# Reading a nanobody interface on heme-binding protein soul4

The target, heme-binding protein soul4 from cartilaginous fishes (Chondrichthyes): MALITLEDLAELEEEDAVSAAPSNPEPMDEDEEQHNQLFAHWQSVANTHQVDLPREMMGPIQQLIRHNQVQEHVPYLPGTRFEKCNETAYEERLYPAGKWAYISRSEKLYEQSISMGFMKLMRYICSENSAGHHLGMTIPIINEIRIVTEGNCLTPEVVTAYYLPAVFQDQPPQPMDPDIEIVERQPMSVVTRVFFGTVNEEIILQEIQALTDLLGTTDAYSRDTYIIATYENPSVTQRRNEIWFIHTSQ

The starting binder, a 123-residue nanobody: QVQLQESGGGLVQAGGSLRLSCAASGRTYDVSAMGWFRQAPGKEREFVTAIRLSDGDTNYADSVKGRFTISRDNAKNTAYLQMNSLKPEDTAVYYCAGTNKVDFGSEEDYRYWGQGTQVTVSS

Folding the sequences together gives this model.
């Protein structure tokens, strides 16, 4: 086994740090790789919607990379887990009242609506707010959808929502974008089921049917409004999602 | 969809009292504040009062302060408007309205509207 001296390690680091940057090259390399992956994702979204990626997104993407190391979870009170075949089939939760940033999009495709909505929310999170700085990510990002009663299809409108971090719950920073609204959501009981991978209208309808079958005949949950919760970067192939059924107030 | 249903309107003598109710149903998690607006014949609809459901914070138009009181019952998803010392000028169609916005002081903030209930104050 050959031992590398401290001087050899210093020379290797110095060679990798060709620029005048004082920081460790490895963290810079990781940040640049994450920046490139996130940028490629948003370029793909822009191409899908036949628009150019705005230059204004370069700054927010850089800020997101630097500050996206700690993610705050949207708080909830866990309820009953229901198992089938020794696996968790679904889970009940109570989400308390809280303030969210909402944006609504009505594009032709679900994917287009959530991509455009989240792009605008990301600008708000990163800097386009009255605080003028990055607010921090919370998970999940939720997308509220509705089903057309006659045809098993989504309506075009999708509401994308970002939970404001606890530090901002009392006095949320105001959005600069007039399309973003700060709203207060009342307590909401849900039943949740995990699924993985890419999400589109076909998958959403399949997951709604799957959870409906597990719950059986009931009037306890909304039949026209559902939530898709997203926990991970779209570049993750087998990314975690949840379908939420909303308990009715009846 | 959120549905709002008013009740309790009617005819009352000047100086009398009346209590309006508004029950919210449907997606009630999307209602963070409820309020009342009124529209007299030939006039613009005007703000009367509103209440935030989470903490009970209230706002009143100057013309009704001290005479009207708004309250809520979150278990029933219902807001109430107690109207005392009624005047003929209070005659109007009263509309219940709801919003999910943090701001709830302007008509433009309200997303959900009831059908309205007639209040008539006779001299």

Numbering runs sequentially along each chain, without an antibody scheme. The site centers on the target's stretch from Glu181 to Met188, mostly strand, together with nearby strand residues including Lys99, Tyr102, Glu144, Arg146, Thr225 and Ile246. The nanobody meets this mix of charged and nonpolar groups with its three binding loops, CDR1, CDR2 and CDR3.

All structures and outcomes here are computed, with effects judged from interface scores and not measured by experiment. Each step makes paired substitutions in the running best, initially the starting binder. Residues belong to the binder unless marked as the target's.

## Step 1

What happens with Arg27→Tyr + Asn100→Arg, in CDR1 and CDR3?

Prediction: The variant ranks far worse, and no reliable pose emerges. Arg27 forms a salt bridge with target Glu144, which neutral tyrosine cannot do. Asn100 rests against target Val183 and makes a backbone hydrogen bond with target Glu184, a setting that long arginine may crowd.

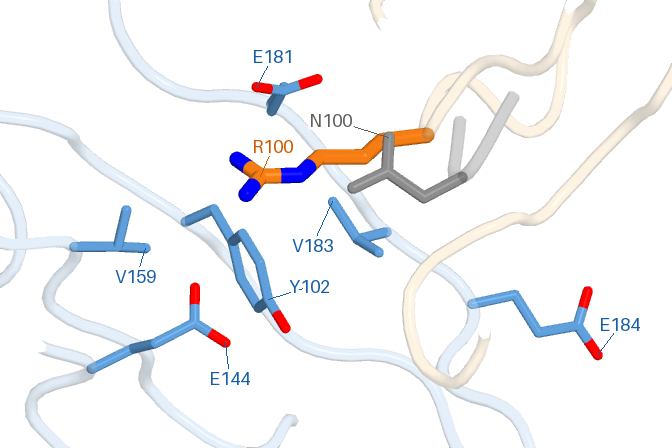
Asn100→Arg near target Val183 and Glu184, with the old side chain gray, the new one orange and target residues blue. Here and below, any dashes link polar atoms that lie close in one sampled model; only those that persist from model to model count as bonds in the text.

## Step 2

How does Ser32→Pro + Ser54→Ile, in CDR1 and CDR2, fare?

Prediction: It is far inferior by the score, with no dependable placement. Both serines meet target Glu184, Ser32 by packing and Ser54 by a hydrogen bond. Isoleucine lacks the hydroxyl for that bond, while proline restricts the backbone and may reshape CDR1.

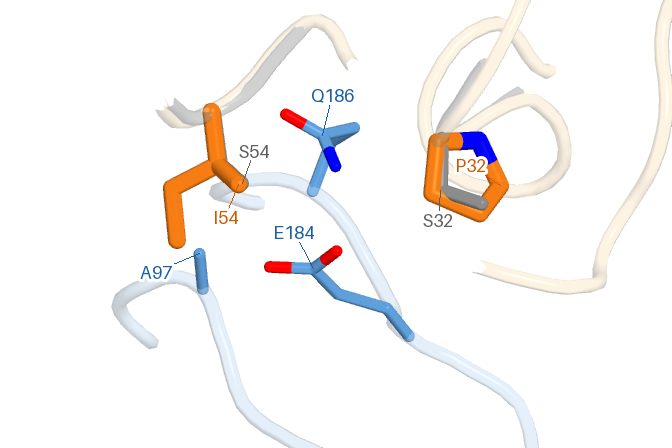
Ser32→Pro + Ser54→Ile, overlaid on the earlier pose, near target Ala97, Glu184 and Gln186.

## Step 3

What about Gly26→Arg + Ser54→Asp, in the same loops?

Prediction: Much weaker binding is expected, and the pose is uncertain. Gly26 only grazes target Ser249, though its flexibility may matter. Aspartate replaces the hydrogen bond donor beside target Glu184 with a negative charge, plausibly causing repulsion.

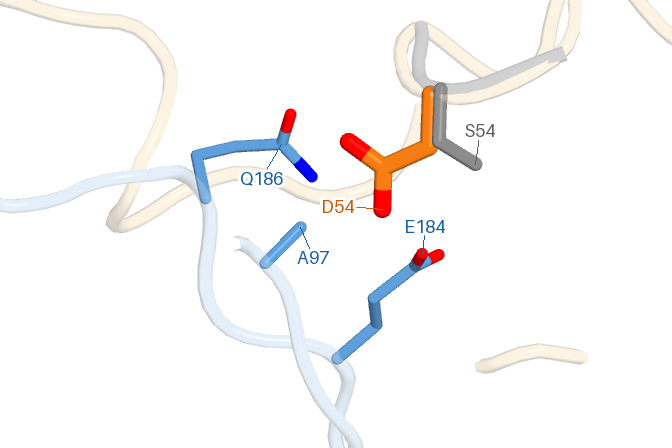
Ser54→Asp, overlaid on the earlier pose, near target Ala97, Glu184 and Gln186.

## Step 4

What follows from Gly26→Ser + Tyr29→Ile, both in CDR1?

Prediction: The design ranks far worse and cannot be placed with confidence. Tyr29 hydrogen-bonds to target Glu144, lies against target Arg185, Met188 and Ile246, and pairs its backbone with target Gln186. Isoleucine offers neither the broad ring nor the polar tip, a likely cost, though Ser26 may contribute.

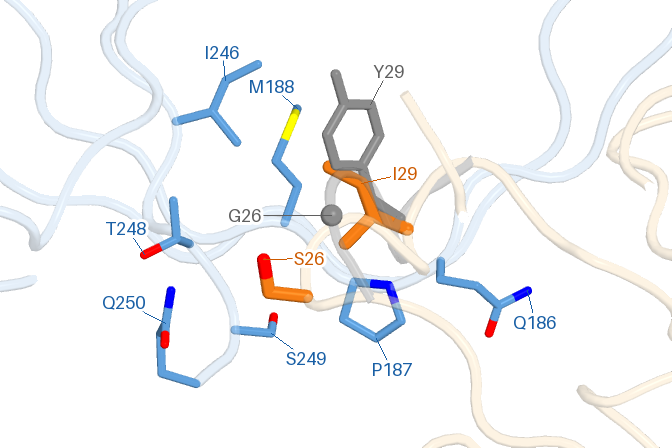
Gly26→Ser + Tyr29→Ile near target Gln186, Met188, Ile246 and Ser249.

## Step 5

How do the CDR1 neighbors Tyr29→Trp + Asp30→His compare?

Prediction: This variant is predicted to bind more weakly. Trp29 keeps the hydrogen bonds and most of the packing, but exchanges target Arg185 for Thr225. His30 packs against target Tyr102, which aspartate only skims, and both packs against and hydrogen-bonds to target Glu144. These contacts do not explain the decline.

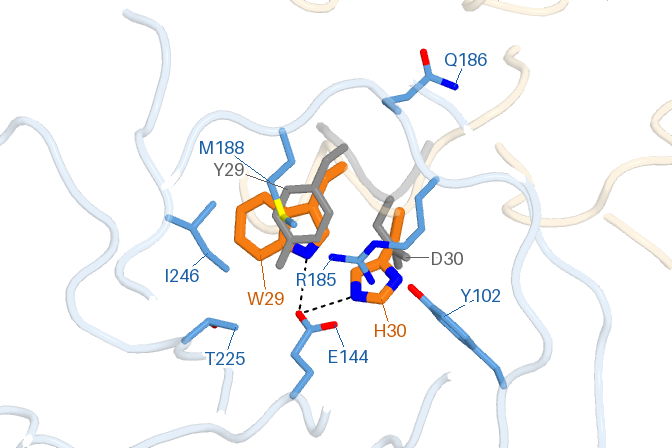
Tyr29→Trp + Asp30→His near target Tyr102, Glu144, Arg185 and Met188.

## Step 6

What does Asp30→Leu + Leu53→Tyr, in CDR1 and CDR2, do?

Prediction: The pair is inferior by the score. Leu30 settles against target Tyr102 and Tyr53 against target Gln186, where the old residues make only glancing contact. Added packing does not account for the result, though leucine may suit these polar surroundings poorly.

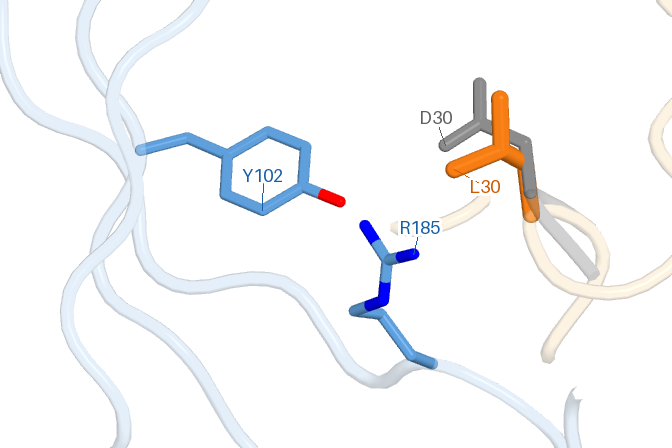
Asp30→Leu near target Tyr102 and Arg185.

## Step 7

Where does Ser32→Asn + Val102→Leu, in CDR1 and CDR3, land?

Prediction: It ranks far worse, without a trustworthy pose. Ser32 sits against target Glu184, and Val102 against target Lys99, Ile182 and Val183. Both replacements are larger, so either could crowd the interface.

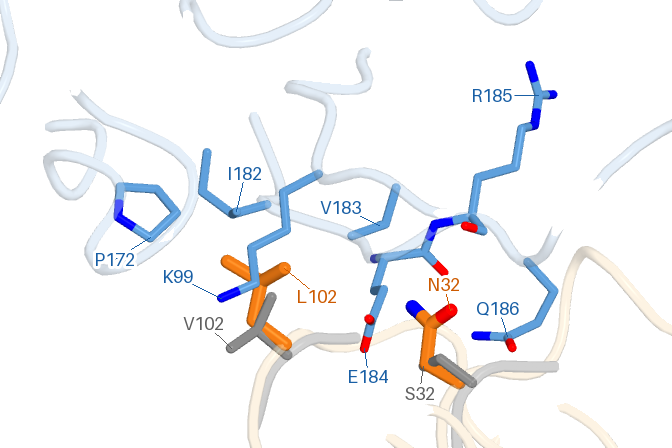
Ser32→Asn + Val102→Leu, overlaid on the earlier pose, near target Lys99, Ile182, Val183 and Glu184.

## Step 8

What comes of Ser54→Ile + Phe104→Trp, in CDR2 and CDR3?

Prediction: Tighter binding is predicted, and this becomes the running best. Ile54 gives up the hydrogen bond to target Glu184 and packs against target Ala97. Arg52 now forms a salt bridge with that glutamate, perhaps compensating, although it also approaches the positive target Lys99. Neither residue at 104 holds a steady target contact. Since isoleucine is tolerated here, Pro32 becomes the likelier problem in step 2.

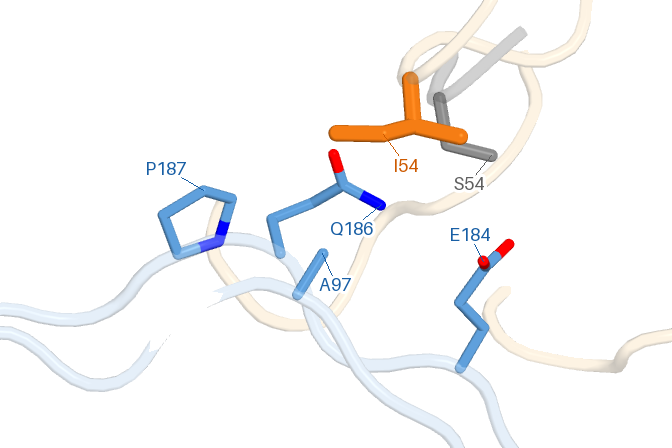
Ser54→Ile near target Ala97, Glu184 and Gln186.

## Step 9

What is the effect of Tyr29→Gln + Val31→Ile, within CDR1?

Prediction: The variant is far inferior by the score, and its placement is unresolved. Glutamine can donate a hydrogen bond, but has no ring to lay against target Arg185, Met188 and Ile246. That seems the likelier cause, since Val31 only brushes target Gln186.

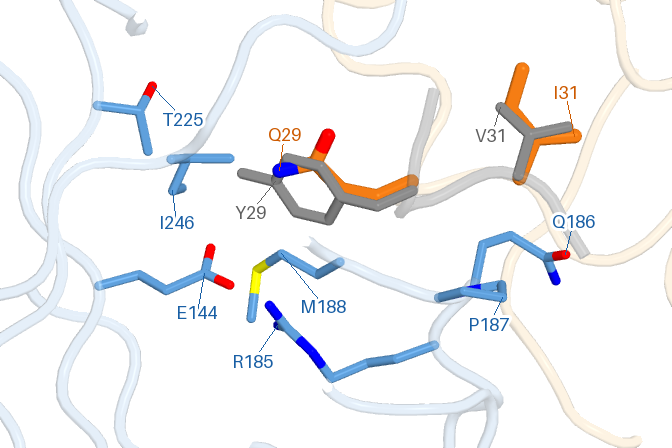
Tyr29→Gln + Val31→Ile near target Glu144, Gln186, Met188 and Ile246.

## Step 10

How does the interface respond to Arg27→Met + Asn100→Pro, in CDR1 and CDR3?

Prediction: Binding is modelled as much weaker. Met27 removes a positive charge near target Arg146 and packs against target Thr225 and Ile246. Pro100 retains the contact with target Val183 and the backbone bond with target Glu184, while Val102 gains a backbone bond with target Ile182. Nothing in these contacts explains so large a fall.

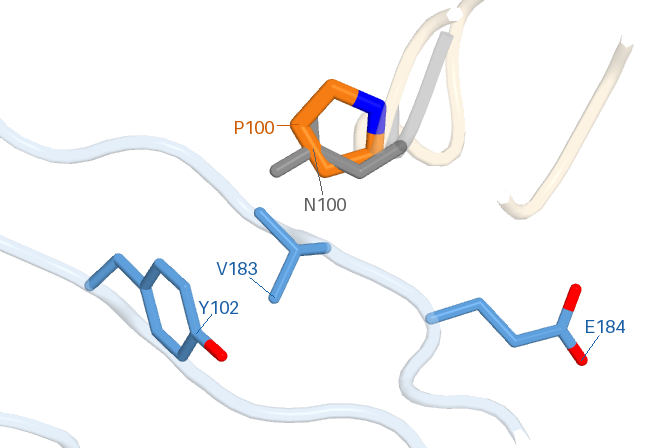
Asn100→Pro near target Tyr102, Val183 and Glu184.

## Step 11

What happens with Ile54→Ala + Val102→Leu, in CDR2 and CDR3?

Prediction: It ranks better and takes over as the running best. Ala54 leaves target Ala97 and only skims target Glu184 and Gln186. Leu102 keeps target Lys99 and Ile182 but trades Val183 for Pro172, so its longer nonpolar side chain may fit this patch better. Asp30 also comes near the like-charged target Glu144. Leucine's acceptance here casts suspicion on Asn32 in step 7, although the background differs.

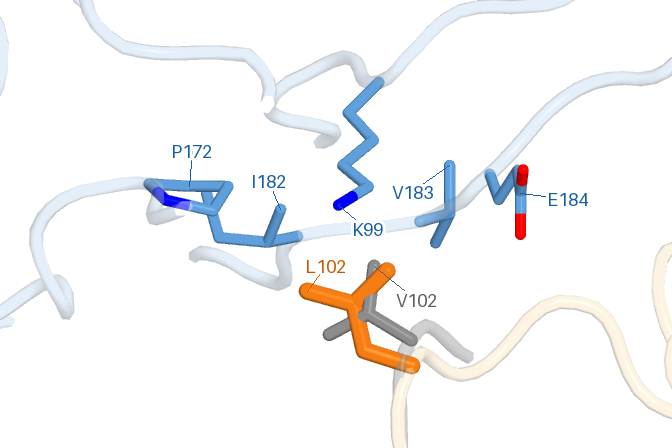
Val102→Leu near target Lys99, Pro172, Ile182 and Val183.

## Step 12

How does Asp30→Ser + Leu102→Val, in CDR1 and CDR3, compare?

Prediction: This design ranks far worse. In the running best, Asp30 hydrogen-bonds to target Tyr102. Ser30 loses that bond, though it also removes the charge beside target Glu144. Val102 retreats from target Pro172 to Val183. Either loss may matter, and a new backbone hydrogen bond from Val31 to target Gln186 does not rescue the design.

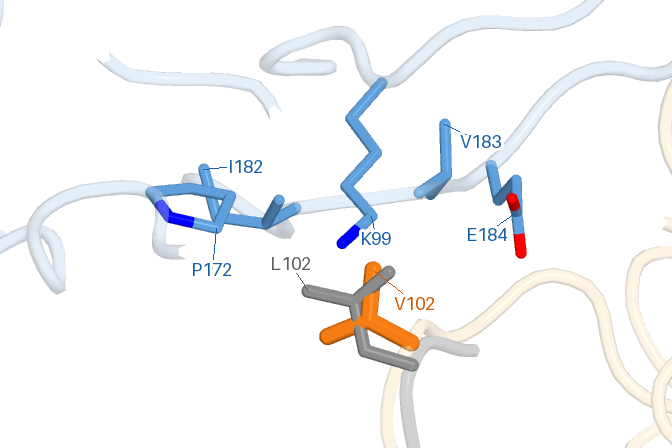
Leu102→Val near target Lys99, Pro172, Ile182 and Val183.

## Step 13

What about Asp30→Glu + Asn100→Ile, in those same loops?

Prediction: Far weaker binding is expected, with no convincing pose. Glutamate's extra carbon could spoil the bond to target Tyr102 or push its charge toward target Glu144. Branched Ile100 might disturb the backbone pairing with target Glu184.

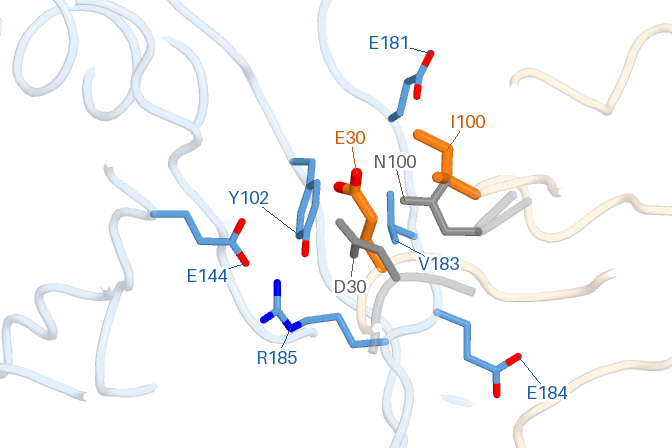
Asp30→Glu + Asn100→Ile near target Tyr102, Glu144, Val183 and Glu184.

## Step 14

What results from Tyr29→Arg + Leu102→Phe, in CDR1 and CDR3?

Prediction: The pair is far inferior by the score and yields no reliable complex. Arginine might complement target Glu144, but it puts a positive charge where the ring lies against target Arg185 and Met188. Phenylalanine may be too bulky between target Lys99, Pro172 and Ile182.

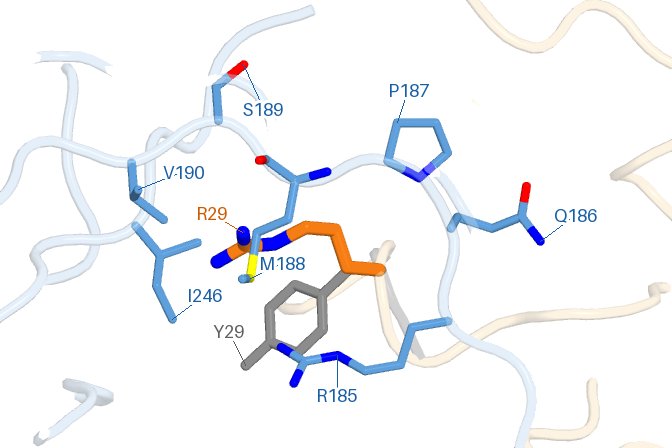
Tyr29→Arg, overlaid on the earlier pose, near target Arg185, Gln186, Met188 and Ile246.

## Step 15

How does Ala54→Glu + Asn100→Pro, in CDR2 and CDR3, fare?

Prediction: It ranks far worse. Glu54 brings a negative charge close to target Glu184, suggesting repulsion, as with aspartate in step 3. Pro100 again preserves its local contacts. Leu102 gains packing against target Glu184, but Tyr29 stops packing against target Glu144 and Asp30 loses its bond to target Tyr102, hinting that the binder shifts.

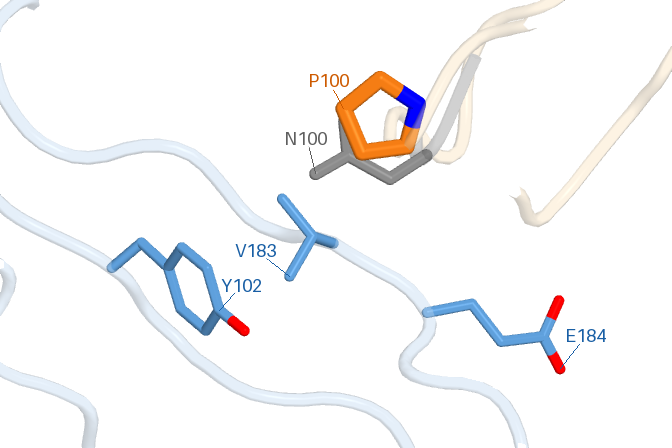
Asn100→Pro near target Tyr102, Val183 and Glu184.

## Step 16

What does Arg27→Trp + Lys101→Asn, in CDR1 and CDR3, bring?

Prediction: The variant is predicted to bind much more weakly, and its pose is in doubt. Tryptophan cannot keep the salt bridge that Arg27 makes with target Glu144 in this model. Lys101 only grazes target Glu181, but both substitutions remove positive charge near target acids, which may weaken attraction.

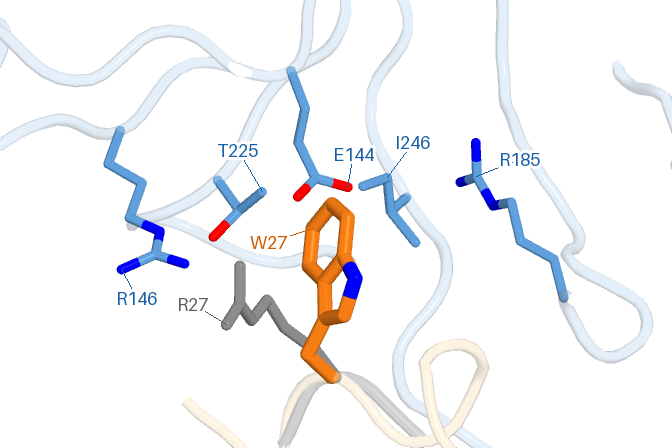
Arg27→Trp, overlaid on the earlier pose, near target Glu144, Arg146 and Thr225.

## Step 17

What follows from Leu53→Phe + Trp104→Tyr, in CDR2 and CDR3?

Prediction: The design is superior by the score and becomes the running best. Phe53, like leucine, only brushes target Gln186, and position 104 still has no lasting target contact. Elsewhere, Arg27 now packs against target Arg146 and Ser32 against target Gln186. The benefit may be indirect, through loop shape, and cannot be assigned to either substitution.

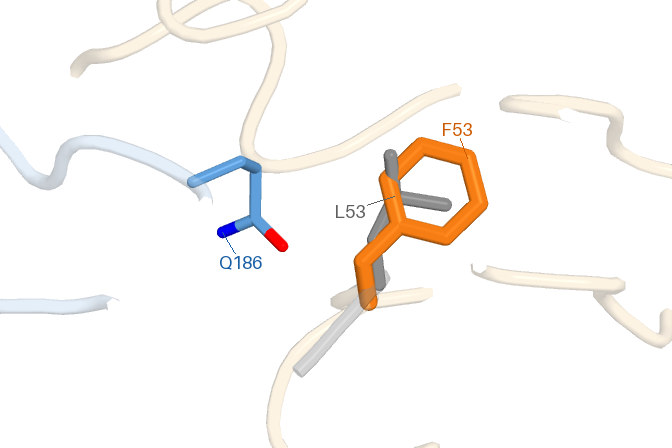
Leu53→Phe beside target Gln186.

## The resulting design

The best design overall: QVQLQESGGGLVQAGGSLRLSCAASGRTYDVSAMGWFRQAPGKEREFVTAIRFADGDTNYADSVKGRFTISRDNAKNTAYLQMNSLKPEDTAVYYCAGTNKLDYGSEEDYRYWGQGTQVTVSS

It carries Leu53→Phe + Ser54→Ala + Val102→Leu + Phe104→Tyr relative to the start. It ranks far better than the starting binder, and its interface is predicted with confidence.

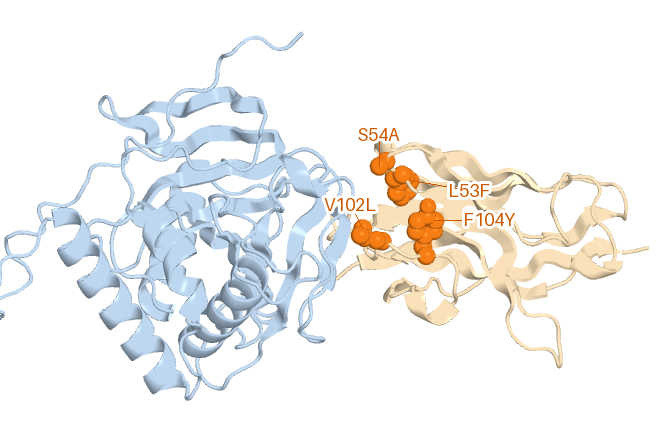
The whole final complex, with the target pale blue, the binder pale orange and side chains that differ from the start as orange spheres.

## What this target wants

Because substitutions come in pairs, preferences at single positions are inferences. The predictions favor keeping Tyr29, whose ring lies against target Arg185, Met188 and Ile246 while it hydrogen-bonds to target Glu144. Backbone bonds from Tyr29 to target Gln186 and from Asn100 to target Glu184 hold the loops along the central stretch. Around them, the models favor Arg27, Asp30 bonded to target Tyr102, and a small Ser32.

Position 102 appears to suit a medium-sized aliphatic side chain, with leucine reaching target Pro172 and Ile182. Position 54 accepts uncharged residues, leaving Arg52 to pair with target Glu184, while Arg111 pairs with target Glu181. Aromatics at 53 and 104 accompany the best result despite little direct contact.

The predictions argue against acids at 54, proline at 32 or 100, and replacing Arg27, Tyr29, Asp30 or Asn100 with any of the alternatives tried. They favor preserving this CDR1 and the backbone pairing over simply adding contacts.